User: The target is the flagellar biosynthesis protein FliS from an unclassified Rickettsiales bacterium: MNFNKAKKEYQKTEISSNATKSAMELVEIMAKELNKSMGIVVNCLRNKEISKKRSKHFSRALMIIYTLQTTLDFDKGEDLAVKLFQFYEFCRKQLIKGVTQNIPDCVSKAIDTINQVFNDEKSKDGKPQEV
The starting binder is a nanobody: QVQLVESGGGLVQAGGSLRLSCAASGFTDDDYLTAWYRQAPGKEREWVAAINSETDFIRYADSVKGRFTISRDNAKNTVYLQMNSLKPEDTAVYYCNVADVDDDGYTERYWGQGTQVTVSA

This is the structural model for those sequences.
């Protein structure tokens, strides 16, 4: 998934909903907050910490993913909305798998993929879908 | 191999109802997005509705809101589209589409062969 395509989908949603011009800014903020919470979850998992801090940020990450999915406009975005939905499903599945099976690398993989999609920087890894 | 079979299309008078079914088989994962699309003669394919198999995610195109209801029966791997208050402009071939994503982030999409819906004035 390309960040420019993600921006176009949320721009279409902004126009469709007669919402403010802040939809693109909200998506960027939510992506940063998602990675922040997932980073805290990774640290907790690697330190073998079972805590309210871990549970809070796991739940917060799931809420942010849900919000990103529910703001998609399938009418105007059509195939792009499906691709973005599936990208967020990948993030959700990696987060749940990482926490429930104690595999922090699953969560780190989701973090890295979000960074590649929303930073549009090919120089970090060379391929957005690889860990 | 994933297979999608649509059924339930037919001829109906305006104001009538039809229920479409999309039966899926061959999936290795039970978390997927099912969507209905339709294509009228001479027009581009358009999205109608979507439902996720694992979450409460449901969405409708503006043109069908309040008239169509999408639902699922996960035990039968079947998604339904209940179409009420049908209009002649709803006449189209209706296609079922399923999208999934694997643990590496790759998305695959699968299409049925379509079922004809004809709404007479």
């Amino acid at each position: 998934m390309n960040f420019n395509k993600a921006k176009k989908e949320y721009q279409k949603t902004e126009i469709s909903s007669n919402a403010t011009k802040s939809a693109m800014e909200l998506v960027e903020i939510m992506a940063k907050e998602l990675n922040k919470s997932m980073g805290i979850v990774v640290n907790c998992l690697r330190n073998k910490e079972i805590s309210k801090k871990r549970s809070k940020h796991f739940s917060r990450a799931l809420m942010i993913i849900y919000t990103l999915q529910t703001t998609l406009d399938f009418d105007k975005g059509e195939d792009l909305a499906v691709k973005l939905f599936q990208f967020y499903e990948f993030c959700r599945k990696q987060l749940i798998k990482g926490v429930t099976q104690n595999i922090p690398d699953c969560v780190s993989k989701a973090i890295d993929t979000i960074n590649q999609v929303f930073n549009d920087e090919k120089s970090k890894d060379g391929k957005p879908q690889e860990v | 191999q994933v297979q999608l079979v649509e059924s339930g299309g037919g001829l109906v008078q305006a104001g009538g109802s039809l229920r479409l079914s999309c039966a899926a088989s061959g999936f290795t994962d039970d978390d997927y997005l099912t969507a209905w699309y339709r294509q009228a003669p001479g027009k581009e394919r358009e999205w109608v509705a979507a439902i996720n198999s694992e979450t409460d995610f449901i969405r409708y195109a503006d043109s069908v809101k309040g008239r169509f209801t999408i639902s699922r029966d996960n035990a039968k791997n079947t998604v339904y589209l209940q179409m009420n208050s049908l209009k002649p402009e709803d006449t189209a071939v209706y296609y079922c589409n399923v999208a999934d994503v694997d643990d590496d982030g790759y998305t695959e999409r699968y299409w049925g062969q379509g079922t004809q819906v004809t709404v007479s004035a």
Where does it sit?

Advisor: On a mostly helical surface, where target Phe74, Val82, Phe85 and Phe90 offer hydrophobic contacts, Asp75 and Asp79 negative charge, and Arg92, Lys93, Lys97 and Lys109 positive charge. Every structure and shift in binding described here is computed, not measured. Numbering is sequential along each chain, without an antibody scheme. Each trial changes the binder and is compared with the parent sequence, the best so far.

User: Does Phe57Met sacrifice binding strength?

Advisor: Yes, predicted strength is sacrificed. In CDR2, Phe57 rests against target Thr70, Phe74 and Phe85. The methionine variant cannot be placed reliably, suggesting that a flexible chain substitutes poorly for a flat ring among these aromatics.

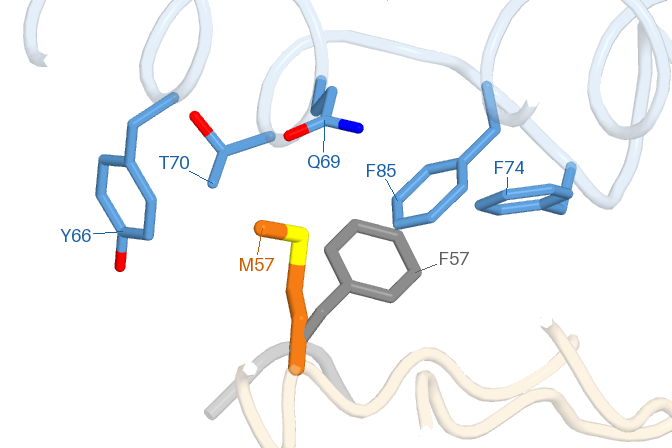
Phe57Met near target Thr70, Phe74 and Phe85, with the old side chain gray, the new one orange and target residues blue. Dashes in these pictures mark polar contacts in a single prediction; the text goes by what most predictions agree on, which may be fewer bonds.

User: Is Leu33Phe + Phe57Trp + Arg109Lys an upgrade or a downgrade?

Advisor: A large predicted downgrade. Leu33 in CDR1 nestles against target Phe74, Val82 and Phe85, while the binder's Arg109 in CDR3 pairs with target Asp79. Two larger side chains may crowd the hydrophobic patch, but the variant's position is uncertain and no change is isolated.

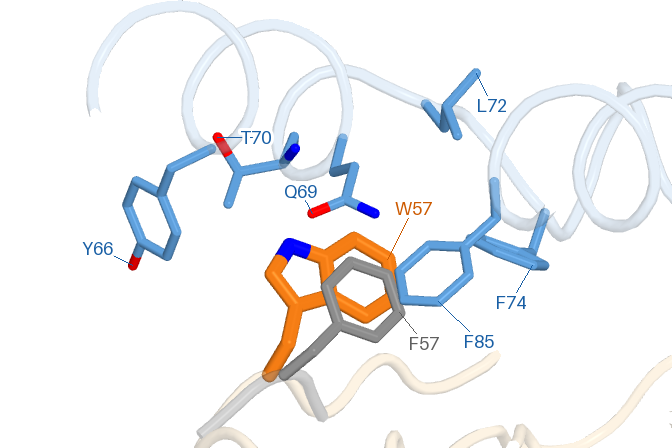
Phe57Trp, overlaid on the parent's pose, near target Thr70, Phe74 and Phe85.

User: Say whether Leu33Ala + Asn52Asp + Ala99Pro hurts or helps binding.

Advisor: It is predicted to hurt badly, leaving no dependable pose. Alanine shortens Leu33, and aspartate charges a CDR2 position lying against target Phe85. In CDR3, Ala99 hydrogen-bonds through its backbone to target Gln86, which proline could disturb. Any of these might contribute.

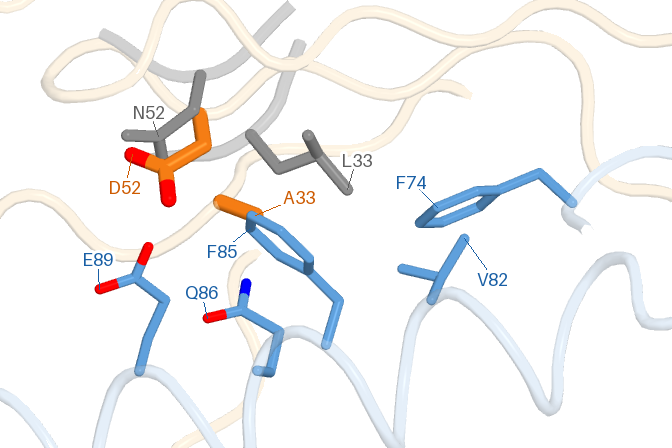
Leu33Ala and Asn52Asp near target Phe74, Val82 and Phe85.

User: Which way does Asp31Val + Leu33Met + Arg109His shift affinity?

Advisor: Downward; predicted affinity drops sharply. Asp31 in CDR1 forms a salt bridge with target Arg92, although it also lies near the like-charged Glu89. Valine cannot make that bridge, and histidine is a poor partner for target Asp79. With no clear pose, their effects cannot be separated from methionine's.

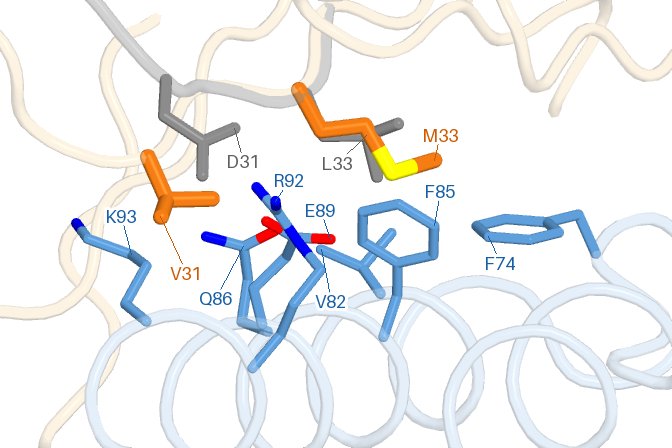
Leu33Met and Asp31Val, overlaid on the parent's pose, near target Phe85, Glu89 and Arg92.

User: Does Leu33Tyr + Glu54Gln + Ala99Met cost binding strength?

Advisor: Yes, a great deal in the prediction. Glu54 in CDR2 only grazes target Arg92, whereas Leu33 and Ala99 sit against the target and both grow. Crowding is plausible, though no trustworthy structure shows it.

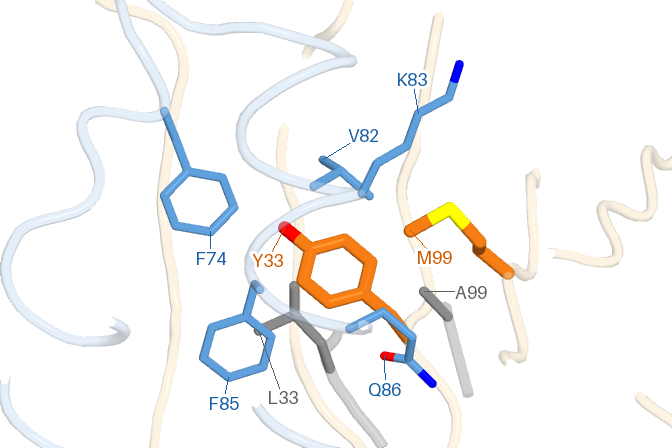
Leu33Tyr and Ala99Met near target Val82, Phe85 and Gln86.

User: Is Asn52Arg an upgrade or a downgrade?

Advisor: A steep predicted downgrade, with the pose unresolved. The small, neutral Asn52 lies against target Phe85. Arginine may be too long there, and brings positive charge toward target Arg92 and Lys93.

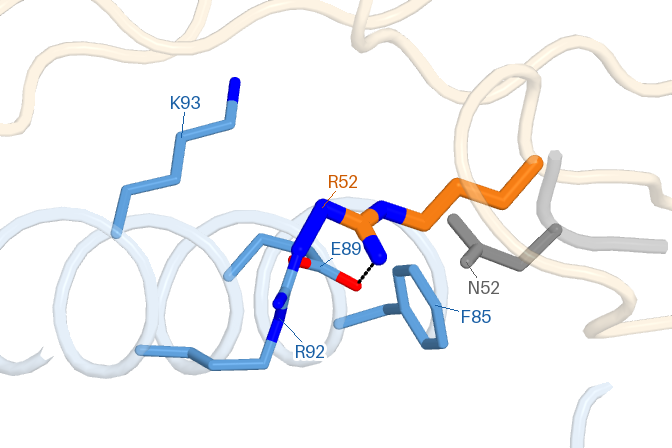
Asn52Arg near target Phe85, Glu89, Arg92 and Lys93.

User: Does Glu54Tyr + Ala99His + Arg109Val hurt or help?

Advisor: It hurts greatly in the model. Histidine adds bulk where Ala99 meets target Gln86, valine gives up the salt bridge to target Asp79, and tyrosine replaces a marginal contact. No convincing complex emerges, so the cause stays open.

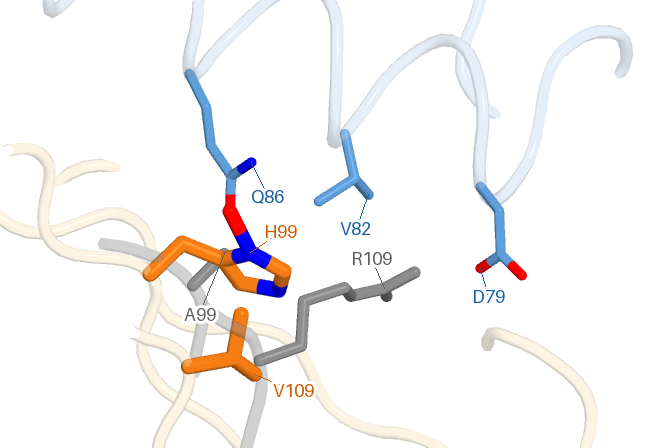
Ala99His and Arg109Val near target Asp79, Val82 and Gln86.

User: Predict how Asp103Glu shifts affinity.

Advisor: Downward; affinity likely falls steeply. Asp103 in CDR3 forms a salt bridge with target Lys97 and backbone hydrogen bonds with target Gln94 and Lys109. Glutamate keeps the charge yet yields no reliable pose, so the shorter side chain's geometry probably matters.

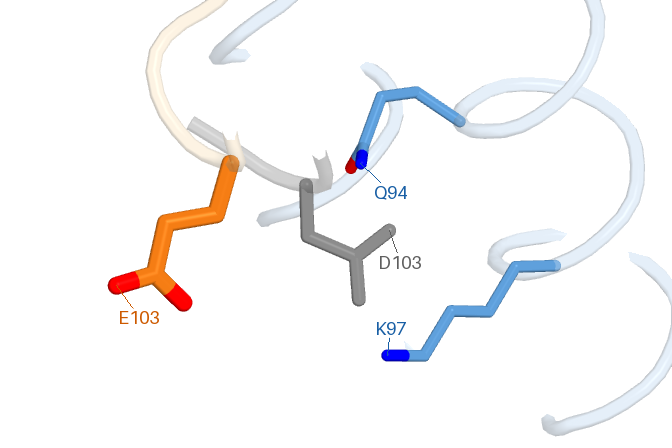
Asp103Glu near target Gln94 and Lys97.

User: Does Phe57Gln sacrifice binding strength?

Advisor: Yes, the predicted loss is large, and placement is uncertain. A polar amide presumably replaces the ring's contact with target Phe74 and Phe85 even less well than hydrophobic methionine does.

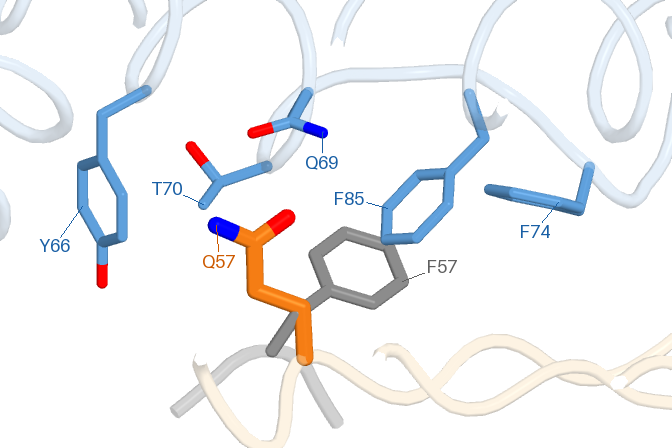
Phe57Gln near target Thr70, Phe74 and Phe85.

User: Is Asp31Glu + Ala99Ser + Gly105His an upgrade or a downgrade?

Advisor: A major computed downgrade. Glutamate lengthens the partner of target Arg92, serine adds a hydroxyl beside target Gln86, and histidine replaces a flexible CDR3 glycine that skims target Phe90. Without a dependable structure, the contacts do not identify the cause.

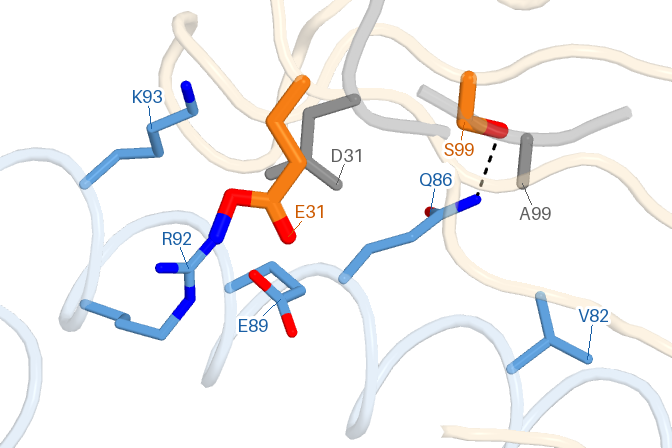
Asp31Glu and Ala99Ser near target Gln86, Glu89 and Arg92.

User: Say whether Leu33Ile + Phe57Leu + Asp103Phe hurts or helps.

Advisor: It is expected to hurt severely, and no clear pose forms. Positions 33 and 57 stay hydrophobic but change shape against target Phe74 and Phe85, while position 103 loses the charge that pairs with target Lys97. Their individual shares are unknown.

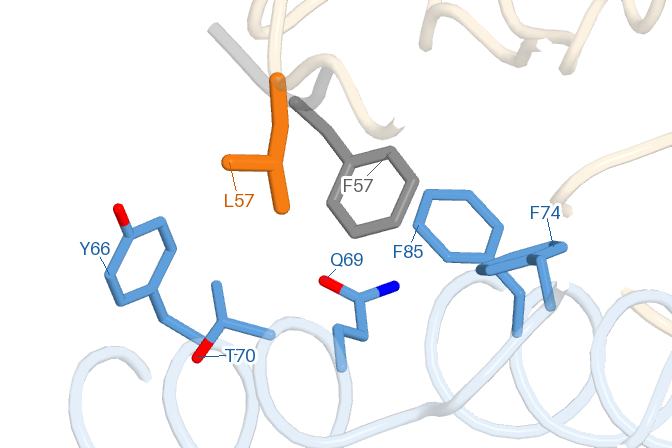
Phe57Leu, overlaid on the parent's pose, near target Thr70, Phe74 and Phe85.

User: In which direction does Arg59Pro move affinity?

Advisor: Downward; affinity likely drops a long way. Arg59 in CDR2 leans on target Thr70 and hydrogen-bonds to its backbone. Proline cannot donate that bond and may distort the binder's strand; the variant has no settled placement.

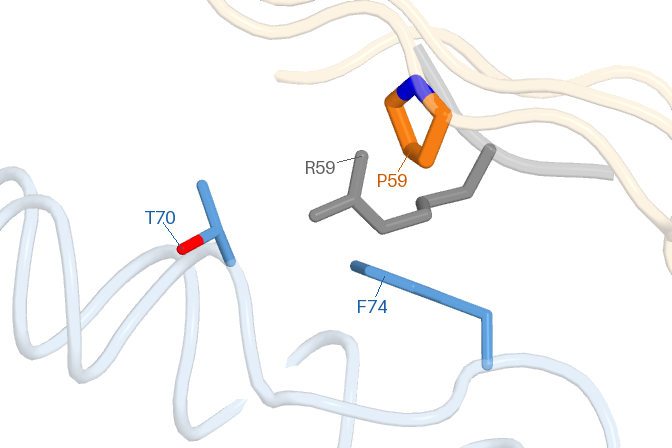
Arg59Pro near target Thr70 and Phe74.

User: Does Thr55Ile sacrifice binding strength?

Advisor: No, predicted strength improves. Thr55 in CDR2 only brushes target Arg92, whereas isoleucine packs against target Tyr66, Gln69, Phe85 and Arg92. It keeps threonine's branching but is larger and nonpolar, apparently filling unused space beside the aromatic patch. This variant becomes the parent sequence.

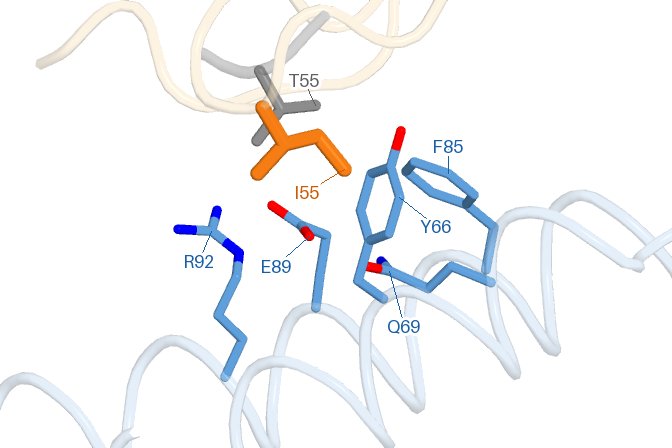
Thr55Ile near target Tyr66, Gln69, Phe85 and Arg92.

User: On that parent, is Phe57Tyr an upgrade or a downgrade?

Advisor: A predicted downgrade. The ring still meets target Thr70, Phe74 and Phe85, but a backbone hydrogen bond between the binder's framework Asp62 and target Asp75 disappears. The added hydroxyl may nudge the binder out of position.

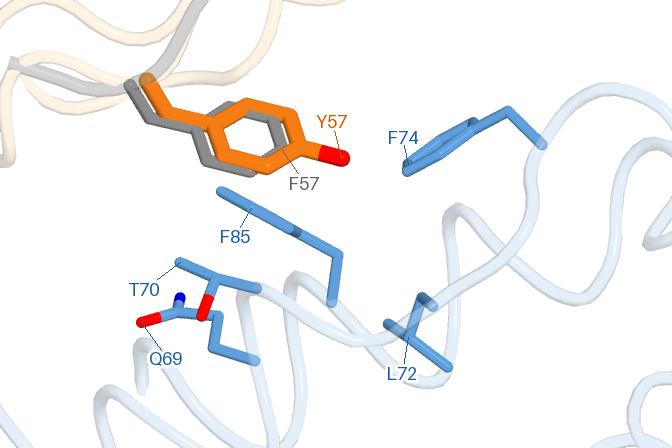
Phe57Tyr near target Thr70, Phe74 and Phe85.

User: Does Phe57Asp + Ala99Leu + Asp104Tyr hurt or help?

Advisor: It hurts heavily in the prediction, with no credible pose. Aspartate puts charge against the target's aromatic patch, leucine adds bulk by target Gln86, and tyrosine removes the salt bridge from CDR3 Asp104 to target Lys109. Each could contribute.

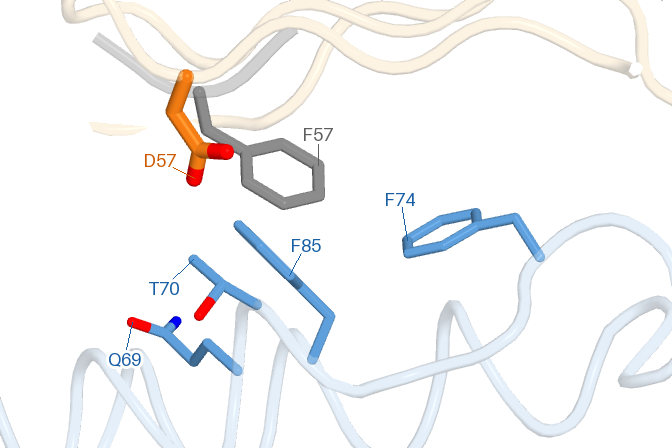
Phe57Asp, overlaid on the parent's pose, near target Thr70, Phe74 and Phe85.

User: Which way does Asp103Met shift affinity?

Advisor: Downward; expected affinity falls sharply. In this parent, Asp103 makes a backbone hydrogen bond with target Lys109. Methionine loses it and only grazes target Phe90 and Lys109, while binder Tyr106 gains contact with target Gln129. As with glutamate, a longer side chain may unsettle the loop.

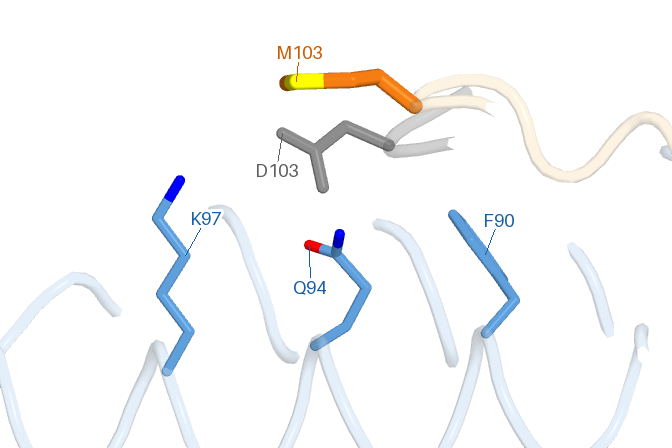
Asp103Met near target Phe90, Gln94 and Lys97.

User: Does Leu33Lys cost binding strength?

Advisor: Yes, predicted strength suffers greatly, and the pose becomes uncertain. Lysine would bury a charge where leucine meets target Phe74, Val82 and Phe85, which probably demands a nonpolar side chain.

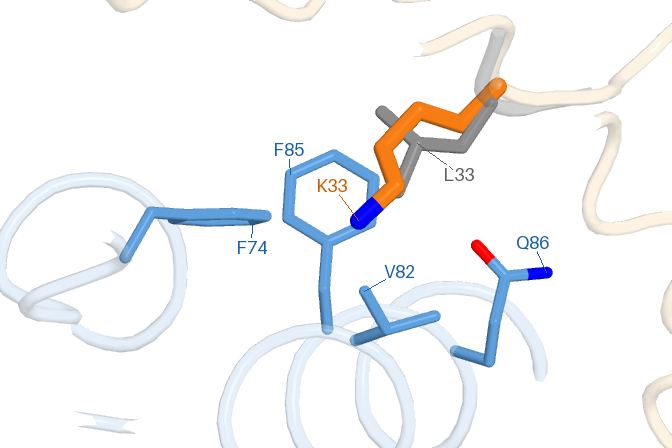
Leu33Lys, overlaid on the parent's pose, near target Phe74, Val82 and Phe85.

User: Is Asp100Thr + Thr107Ile + Arg109Gln an upgrade or a downgrade?

Advisor: A predicted upgrade, and it is carried forward. In CDR3, Thr107 contacts only target Gln86, while isoleucine also reaches target Lys83 and Phe87. Gln109 trades the salt bridge with target Asp79 for a hydrogen bond and still rests on target Val82. Position 100 remains marginal, and binder Asp31 loses its packing against target Lys93. The broader isoleucine contact may explain the gain, but no variant isolates it.

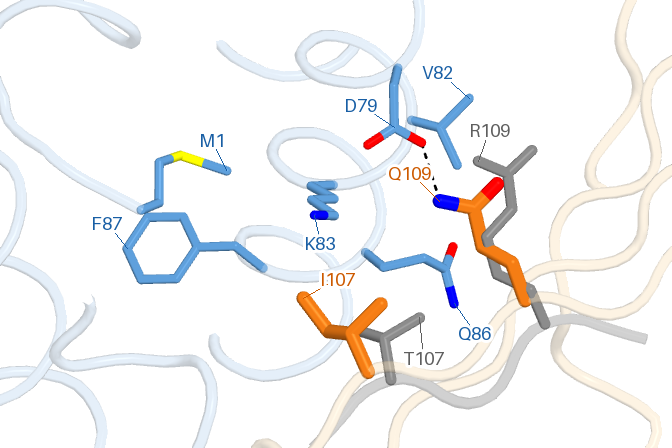
Thr107Ile and Arg109Gln near target Asp79, Val82, Lys83, Gln86 and Phe87.

User: Which design is best overall?

Advisor: The one carrying Thr55Ile + Asp100Thr + Thr107Ile + Arg109Gln, with a confidently modelled interface and far better predicted binding than the start: QVQLVESGGGLVQAGGSLRLSCAASGFTDDDYLTAWYRQAPGKEREWVAAINSEIDFIRYADSVKGRFTISRDNAKNTVYLQMNSLKPEDTAVYYCNVATVDDDGYIEQYWGQGTQVTVSA

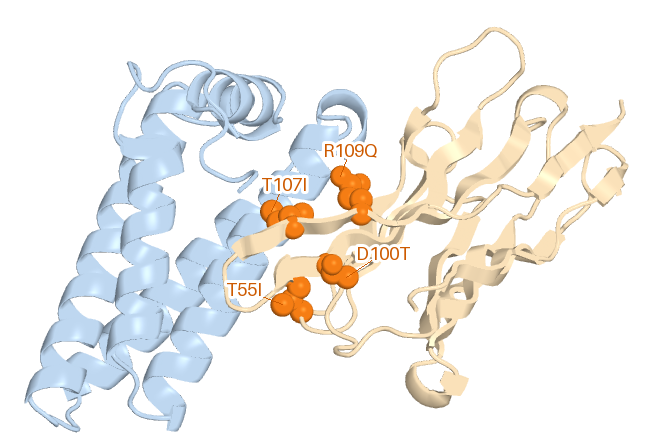
The final complex, with the target pale blue, the binder pale orange and side chains differing from the start as orange spheres.

User: What does this target want from a binder?

Advisor: The predictions favor a close hydrophobic fit around target Phe74, Val82 and Phe85: binder Leu33 and Phe57, flanked by framework Trp47 and a small, neutral Asn52. They favor extending that contact with isoleucine at 55 and, less certainly, at 107. Binder Val101 covers target Phe90, and Ala99 sits against target Gln86, though its replacements appear only in combinations.

Around this core, the favored design keeps binder Asp29 and Asp31 facing target Lys93 and Arg92, Asp103 and Asp104 facing target Lys97 and Lys109, and Arg59 bonded to the backbone of target Thr70. At binder position 109, a neutral hydrogen-bond donor to target Asp79 can serve.

The predictions disfavor lysine at binder position 33, arginine at 52 and proline at 59, along with every replacement tried for Phe57 or Asp103, even ones as similar as tyrosine and glutamate.